The target is an AMP-binding enzyme from Actinomycetes, possibly just one domain of it. Its site centres on the stretch from L83 to Q88, flanked by a helical patch around K104 and L105 and by the region around D59 to P62.

Target sequence: MIVGRIKDVINRAGEKVSAEEVERQLRTHPAVQDAAVIGVADTVLGERTYAFVVLDQADIRPSAMKEFLRGRGLATYKIPDRLIPVPQLPRTPMGKVDKKALRKLAPAVE

The binder is a nanobody, and both chains are numbered sequentially as shown.

Starting sequence: QVQLQESGGGLVQPGGSLRLSCAASGLTSDDYVMGWFRQAPGKEREFVAMIYWVIDLTDYADSVKGRFTISRDNGKNTVYLQMDSLKPEDTAVYYCAARRLSDDSLSPRGGFDSWGQGTQVTVSS

This is the structural model for those sequences.
């Protein structure tokens, strides 16, 4: 279950990216069991888009995932800057994806 | 450079327990993944367990799930593998391993490039 938040919008170099939209597109890939998208502070862009993906089988190159998203028609500025595989998404006691925990895996870009 | 030193191996009876330790040095950031692998004689090295350095996110091989627990001590740069209900099939050299998070691969169990020297675990039948 994905819980959308009103303020789950990433401002990447002045372009607004909906985390929910990118998460939905990622989940259309046959190998993706779950996905979570966060914005991470960046000195150049304001924020960068990080996607954490749970895959159900063999390795997929990040470039192949990005090409998949382009093929779905996702605008270039919405394609995640980083794709990070995880064995499962961390969750709060209420069952929501714990995006605060995920931010610990994505330190600010230098 | 990351250096890894395992300890805690030994001889144990079936059904027994051991705790392995892996002391890590040279971790230059907090974006590492730590893992345990094992290699029995005549077999390829196989994945056992992994833990993310900064959050309690873990993964286990099916063969050890429910019996082994990976953990870390934030203050000591040390990763542990608690091995319970040991079987003769668990006999192997156990290796501690590390890698950084990377956007070069979407393989969570692969890409480990720093390795310890190994510690022997023997479960006598």
């Amino acid at each position: 279950m994905i819980v959308g938040r009103i303020k789950d919008v990433i401002n990447r170099a002045g372009e607004k990216v909906s985390a929910e939209e990118v998460e939905r597109q990622l989940r259309t890939h046959p190998a993706v069991q779950d996905a979570a998208v966060i914005g991470v502070a960046d000195t150049v862009l304001g924020e960068r888009t990080y996607a954490f993906v749970v895959l159900d089988q063999a390795d997929i190159r990040p470039s192949a995932m990005k090409e998949f998203l382009r093929g779905r028609g996702l605008a270039t500025y919405k394609i995640p800057d980083r794709l990070i595989p995880v064995p499962q998404l961390p969750r709060t006691p209420m069952g929501k994806v714990d995006k605060k925990a995920l931010r610990k895996l994505a330190p600010a870009v230098e | 450079q990351v250096q890894l030193q395992e300890s805690g191996g030994g001889l144990v009876q079936p059904g027994g327990s051991l705790r392995l330790s892996c002391a890590a040095s040279g971790l230059t950031s907090d974006d590492y993944v730590m893992g345990w692998f094992r290699q029995a004689p005549g077999k390829e090295r196989e994945f056992v367990a992994m833990i993310y350095w900064v959050i309690d996110l873990t993964d286990y091989a099916d063969s050890v799930k429910g019996r082994f627990t990976i953990s870390r001590d934030n203050g000591k740069n040390t990763v542990y593998l608690q091995m319970d209900s040991l079987k003769p099939e668990d006999t192997a050299v156990y290796y501690c391993a590390a890698r950084r998070l990377s956007d070069d691969s979407l393989s969570p169990r692969g890409g480990f490039d720093s390795w310890g020297q190994g510690t022997q675990v023997t479960v006598s039948s």

At the outset, the binder's CDR2 lies against target P85 to Q88 and the helical patch, while CDR3 reaches the other flank. All structures and mutation effects here are inferred from computational modelling, not measured. Each round mutates the working design, the best so far, and is compared with it.

## Round 1: M50V+L57G+S105Y+L106R

M50V+L57G+S105Y+L106R is predicted to be strongly deleterious, and is dropped. The variant has no reliable binding pose, so only the old contacts offer clues. In CDR2, M50 and L57 cover target P87, and both shrink. In CDR3, the peripheral S105 grows, while L106, nestled among target L55, I60, M65 and L83, becomes charged. Putting arginine in that greasy pocket is plausibly costly, but no mutation is tested alone.

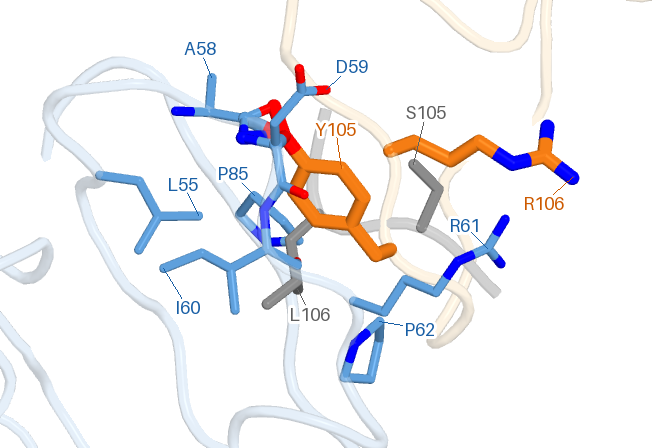
S105Y and L106R near target L55, I60 and P85, with old side chains in gray, new ones in orange and target residues in blue. Only one of the repeated predictions is pictured each time, with dashes for its possible hydrogen bonds; the text counts only contacts that most of the models share.

## Round 2: V54A+L57Y+L101Y+D103V

V54A+L57Y+L101Y+D103V is expected to be a weaker binder, so the starting design stays. Binder V54 and L101 originally touch target L105, L57 lies along target V86 to Q88, and D103 forms a salt bridge with target R82. The mutations resize the hydrophobic side chains and remove that charge. The model cannot place the variant with certainty, leaving the cause open.

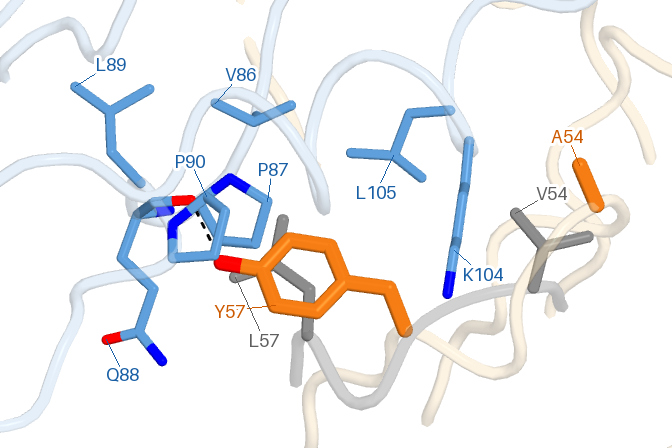
L57Y and V54A beside target V86, P87, Q88, K104 and L105.

## Round 3: D59M

The calculation disfavors D59M, which is set aside. In CDR2, D59 rests against target P87, and with methionine no dependable pose emerges. A hydrophobic residue might seem a natural partner for proline, but the aspartate's short reach or its charge may matter more.

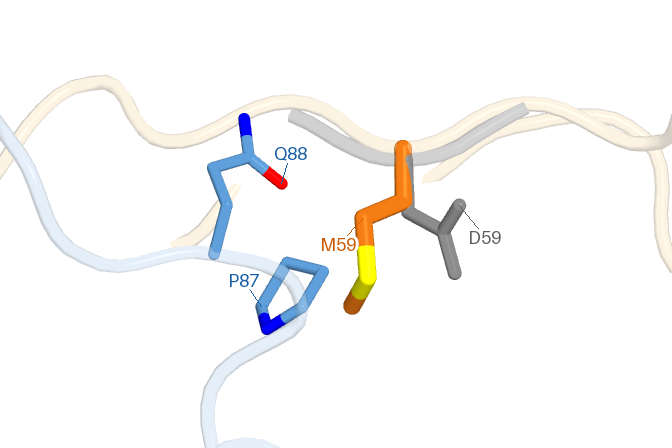
D59M, laid onto the earlier design's pose, near target P87 and Q88.

## Round 4: D31K

D31K is predicted to be beneficial and becomes the working design. The CDR1 aspartate has no consistent target contact, whereas lysine hydrogen bonds to the backbone of target K104. Binder I55 also gains contact with target P90, although L106 loses its backbone hydrogen bond to target I60. Free carbonyls near a helix's end tend to welcome positive charge and repel acids, which may explain the gain.

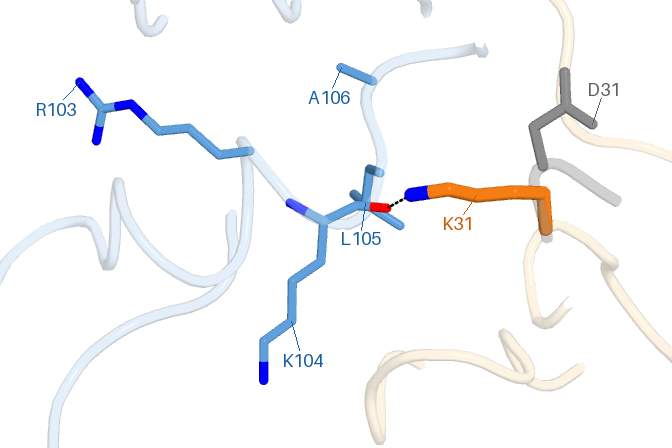
D31K beside target R103 to A106.

## Round 5: M50F+V54D+L57Y+D104M

M50F+V54D+L57Y+D104M is expected to be a much weaker binder and is discarded. Aromatic rings replace binder M50 and L57 at target P87, an acid replaces V54 against target K104, and the CDR3 residue D104, which only grazes target P62, turns hydrophobic. Crowding around P87 or partial burial of the acid could be responsible, but there is no trustworthy pose to check.

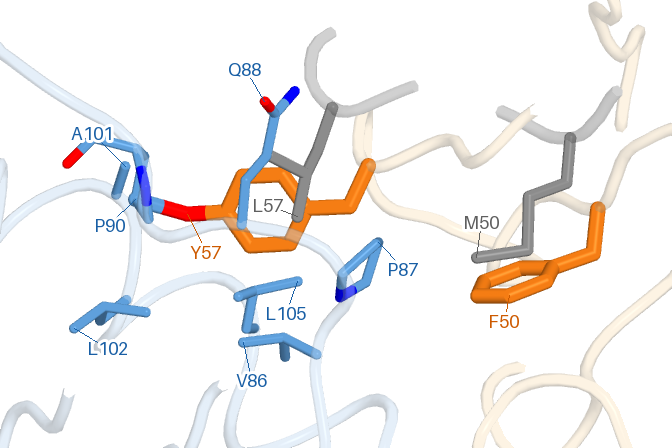
L57Y and M50F near target V86, P87 and Q88.

## Round 6: V54D+I55W+L106Y+P108I

The calculation strongly disfavors V54D+I55W+L106Y+P108I, and the working design stands. Before mutation, binder V54 and I55 lean on the helical patch, P108 covers target P85 to P87, and L106 only brushes target P85 in this model. The variant's placement is uncertain. Added charge, extra bulk and the loss of a loop-stiffening proline are all possible causes.

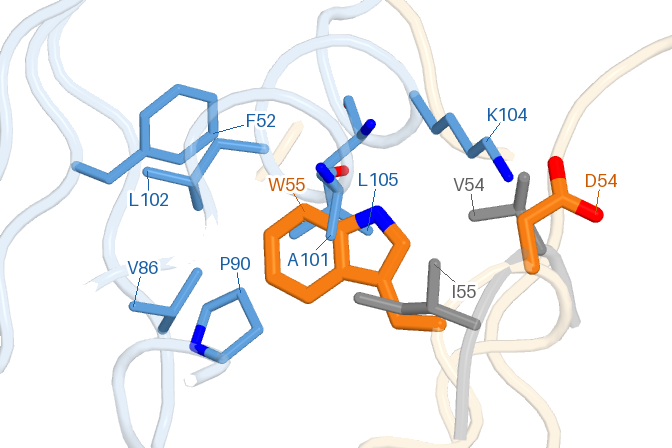
I55W and V54D, laid onto the earlier design's pose, near target A101, K104 and L105.

## Round 7: K31P

K31P is predicted to be neutral, so lysine stays. Proline gives up the hydrogen bond to target K104 and instead sits against target L105 and P107. Elsewhere, binder L101 reaches target I84, L106 regains its bond to target I60, and I55 leaves target P90. Position 31 apparently can do without a positive charge, perhaps because nonpolar contact compensates.

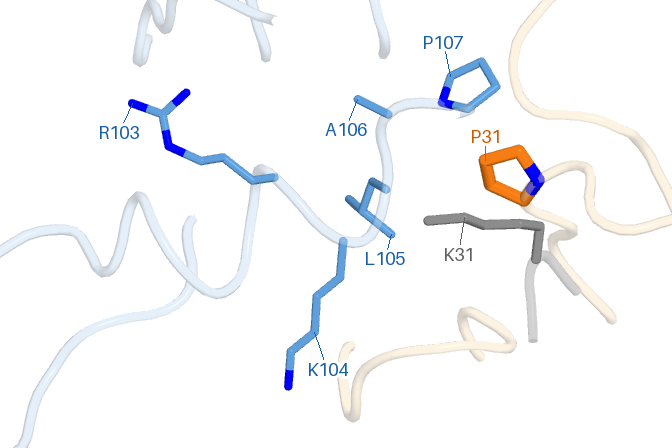
K31P beside target K104, L105 and P107.

## Round 8: D59E

D59E is predicted to be deleterious and is not kept. Glutamate only skims target P87 and Q88, where aspartate sits firmly on P87. Binder I55 also loses target A101, and P108 loses target P85. Charge is unchanged, so together with D59M this suggests that a longer side chain fits poorly here.

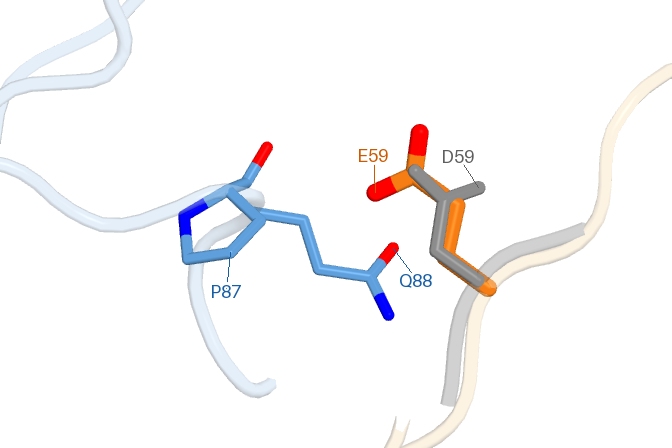
D59E near target P87 and Q88, with the old binder laid onto the new pose.

## Round 9: D104L

D104L makes no appreciable difference to predicted binding, and aspartate is retained. The old side chain grazes target P62, and leucine does little more, brushing target R61 and P62. A hydrophobic residue probably gains little where there is so little surface to bury.

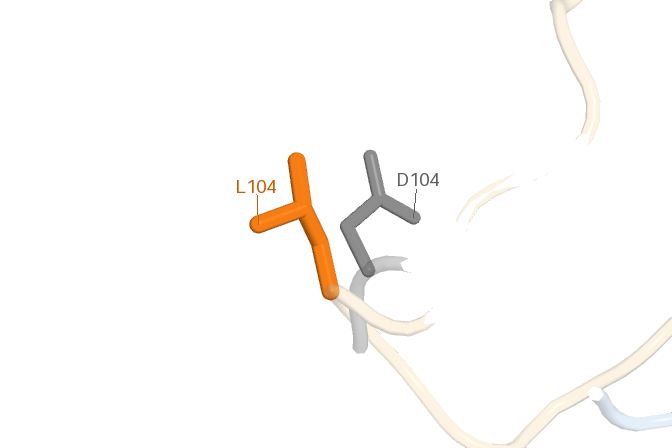
D104L, with no target residue close enough to be drawn.

## Round 10: K31E

K31E is expected to be a weaker binder, and lysine again remains. Glutamate loses the hydrogen bond to target K104 and makes only slight contact with target V109. Binder I55 leaves target P90, while L106 recovers its bond to target I60. Lysine and proline fare alike, and lysine beats both acids, so avoiding negative charge may be what counts at position 31.

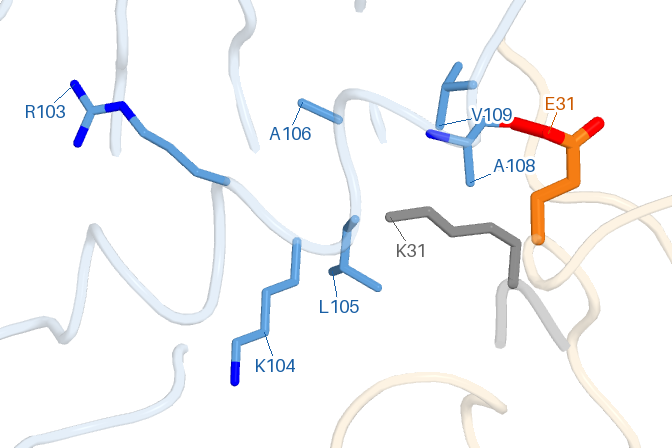
K31E near target K104, A106 and V109.

## Round 11: S105L

S105L is strongly favored by the calculation and joins K31 in the working design. The CDR3 serine lies against target R61, whereas leucine only lightly touches target I60, P62 and P85. Meanwhile, binder K31 adds a hydrogen bond to the backbone of target A106. The leucine's own contacts do not explain so large a gain, and an indirect effect on the loop or pose is possible.

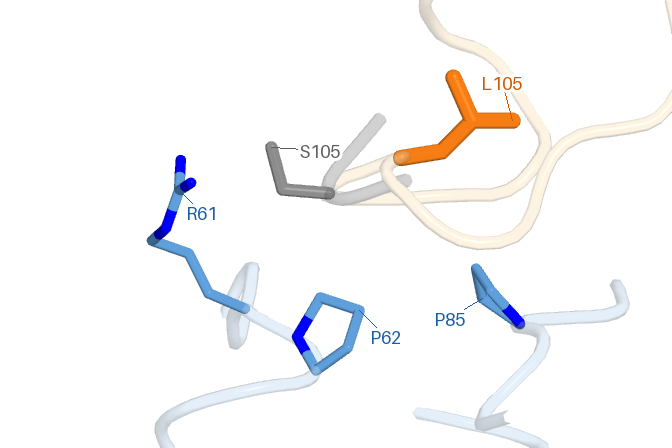
S105L near target R61, P62 and P85.

## Round 12: P108A

The calculation disfavors P108A, so proline is kept. In CDR3 it covers target P85 to P87, while alanine ends up loosely beside target L55, D56, A58 and D59. Binder K31 and Y52 gain contacts, but K31 loses its bond to target A106, L101 leaves target P107, and L106 leaves target R61. The ring likely supplies both a nonpolar surface and a restraint on the loop.

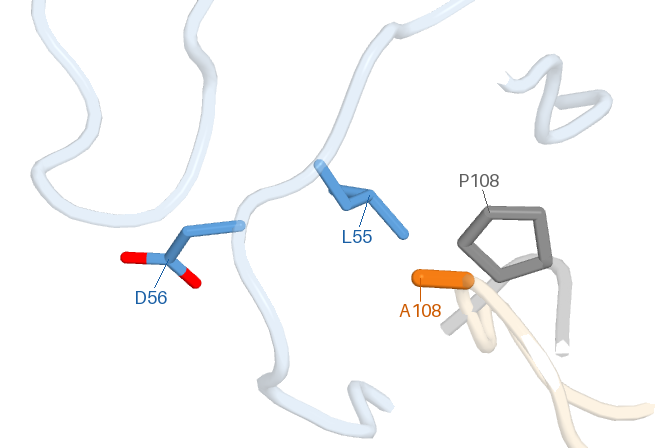
P108A near target L55 and D56, with the old binder laid onto the new pose.

## Round 13: Y52F+S102V+D103T+L105S

Y52F+S102V+D103T+L105S is expected to be a stronger binder and becomes the working design. In CDR2, F52 keeps the tyrosine's contacts with target P87 and L105 and adds V86, a nonpolar setting suited to phenylalanine. In CDR3, V102 remains peripheral, T103 gives up the salt bridge to target R82, and the restored S105 hydrogen bonds to target D59.

Elsewhere, binder R99 bonds to the backbone of target P85 and L57 gains target V86. K31 trades its backbone hydrogen bonds for contact with target A108, and L101 leaves target P107. No single mutation can take the credit, but this combination evidently needs neither the salt bridge nor leucine at binder position 105.

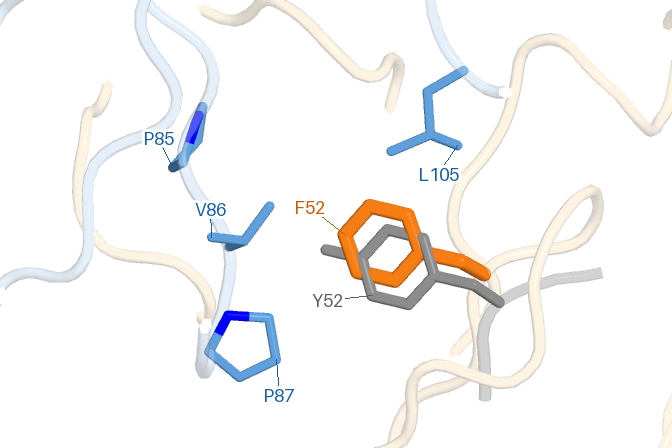
Y52F beside target P85, V86, P87 and L105.

## Round 14: I55L+L101S+T103L+D104K

I55L+L101S+T103L+D104K is predicted to be highly deleterious and is dropped. Binder L55 keeps target L105 but exchanges K104 for A101. Binder L101 covers target L105, A108 and V109, whereas serine only grazes I84 and L105. Binder positions 103 and 104 stay marginal. Despite some new contacts at target I84 and P85, binder R99 loses its hydrogen bond, L106 leaves target V53 and P108 leaves target V86. Lost hydrophobic cover at position 101 is a plausible but untested cause.

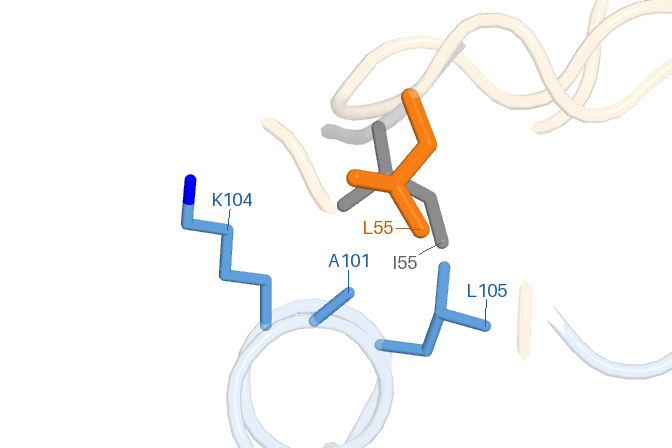
I55L beside target A101, K104 and L105.

## Round 15: S107Y

S107Y is expected to weaken binding, so serine stays. Both side chains lie against target D59, and the larger ring finds no new partner. Binder K31 shifts back to target K104 and L105, K31 and L101 both lose target A108, and R99 loses its bond to target P85. The added bulk may nudge the binder out of its seat.

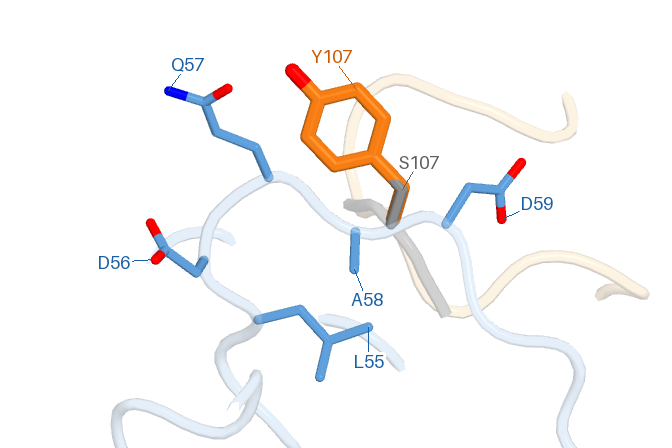
S107Y beside target L55 to D59.

## Round 16: I55W+D59Y+D104W+P108L

The calculation heavily disfavors I55W+D59Y+D104W+P108L, which is not adopted. Larger side chains replace binder I55 at the helical patch, D59 and P108 at target P87, and the peripheral D104. No credible pose results. The outcome agrees with the single mutations at positions 59 and 108, though the contributions cannot be separated.

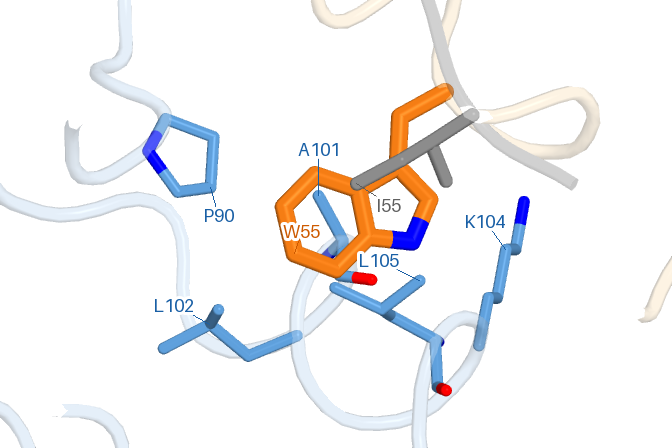
I55W near target A101, K104 and L105.

## What this target wants

The best design overall comes from round 13 and differs from the start by D31K+Y52F+S102V+D103T. It is predicted to be a much stronger binder, with a confidently modelled interface.

Final sequence: QVQLQESGGGLVQPGGSLRLSCAASGLTSDKYVMGWFRQAPGKEREFVAMIFWVIDLTDYADSVKGRFTISRDNGKNTVYLQMDSLKPEDTAVYYCAARRLVTDSLSPRGGFDSWGQGTQVTVSS

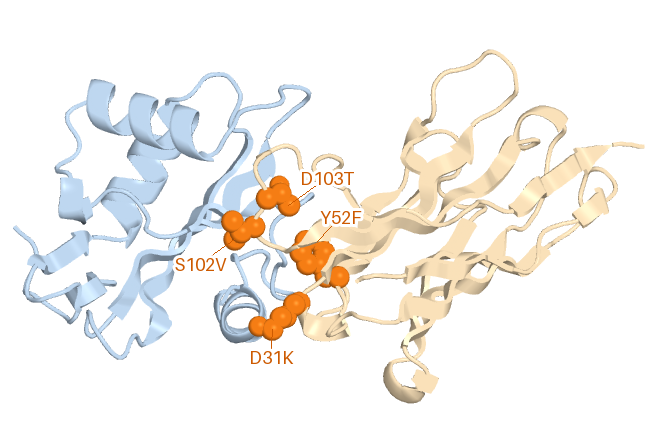
The final complex, with the target in pale blue, the binder in pale orange and side chains that differ from the start as orange spheres.

The predictions favor close nonpolar cover of three areas. Binder M50, F52, L57 and P108 gather around target V86 and P87. Binder V54, I55 and L101 cover the helical patch around target L105. Binder L106 fills the pocket lined by target V53, L55, I60, M65 and L83. Hydrogen bonds from binder T58 to target Q88, R99 to P85, S105 to D59 and L106 to I60 complete the fit. Support for most of these side chains comes from modelled contacts and combined mutations.

Single mutations give firmer guidance. The predictions favor lysine or proline at binder position 31, the short aspartate at 59, proline at 108 and a small serine at 107, while position 104 accepts aspartate or leucine. At 105, leucine is favored as a lone change, yet serine serves in the best combination. The calculations argue against an acid at 31, longer side chains at 59 and a bulky ring at 107. More tentatively, they discourage adding charge or bulk to the hydrophobic contacts, or trimming them away.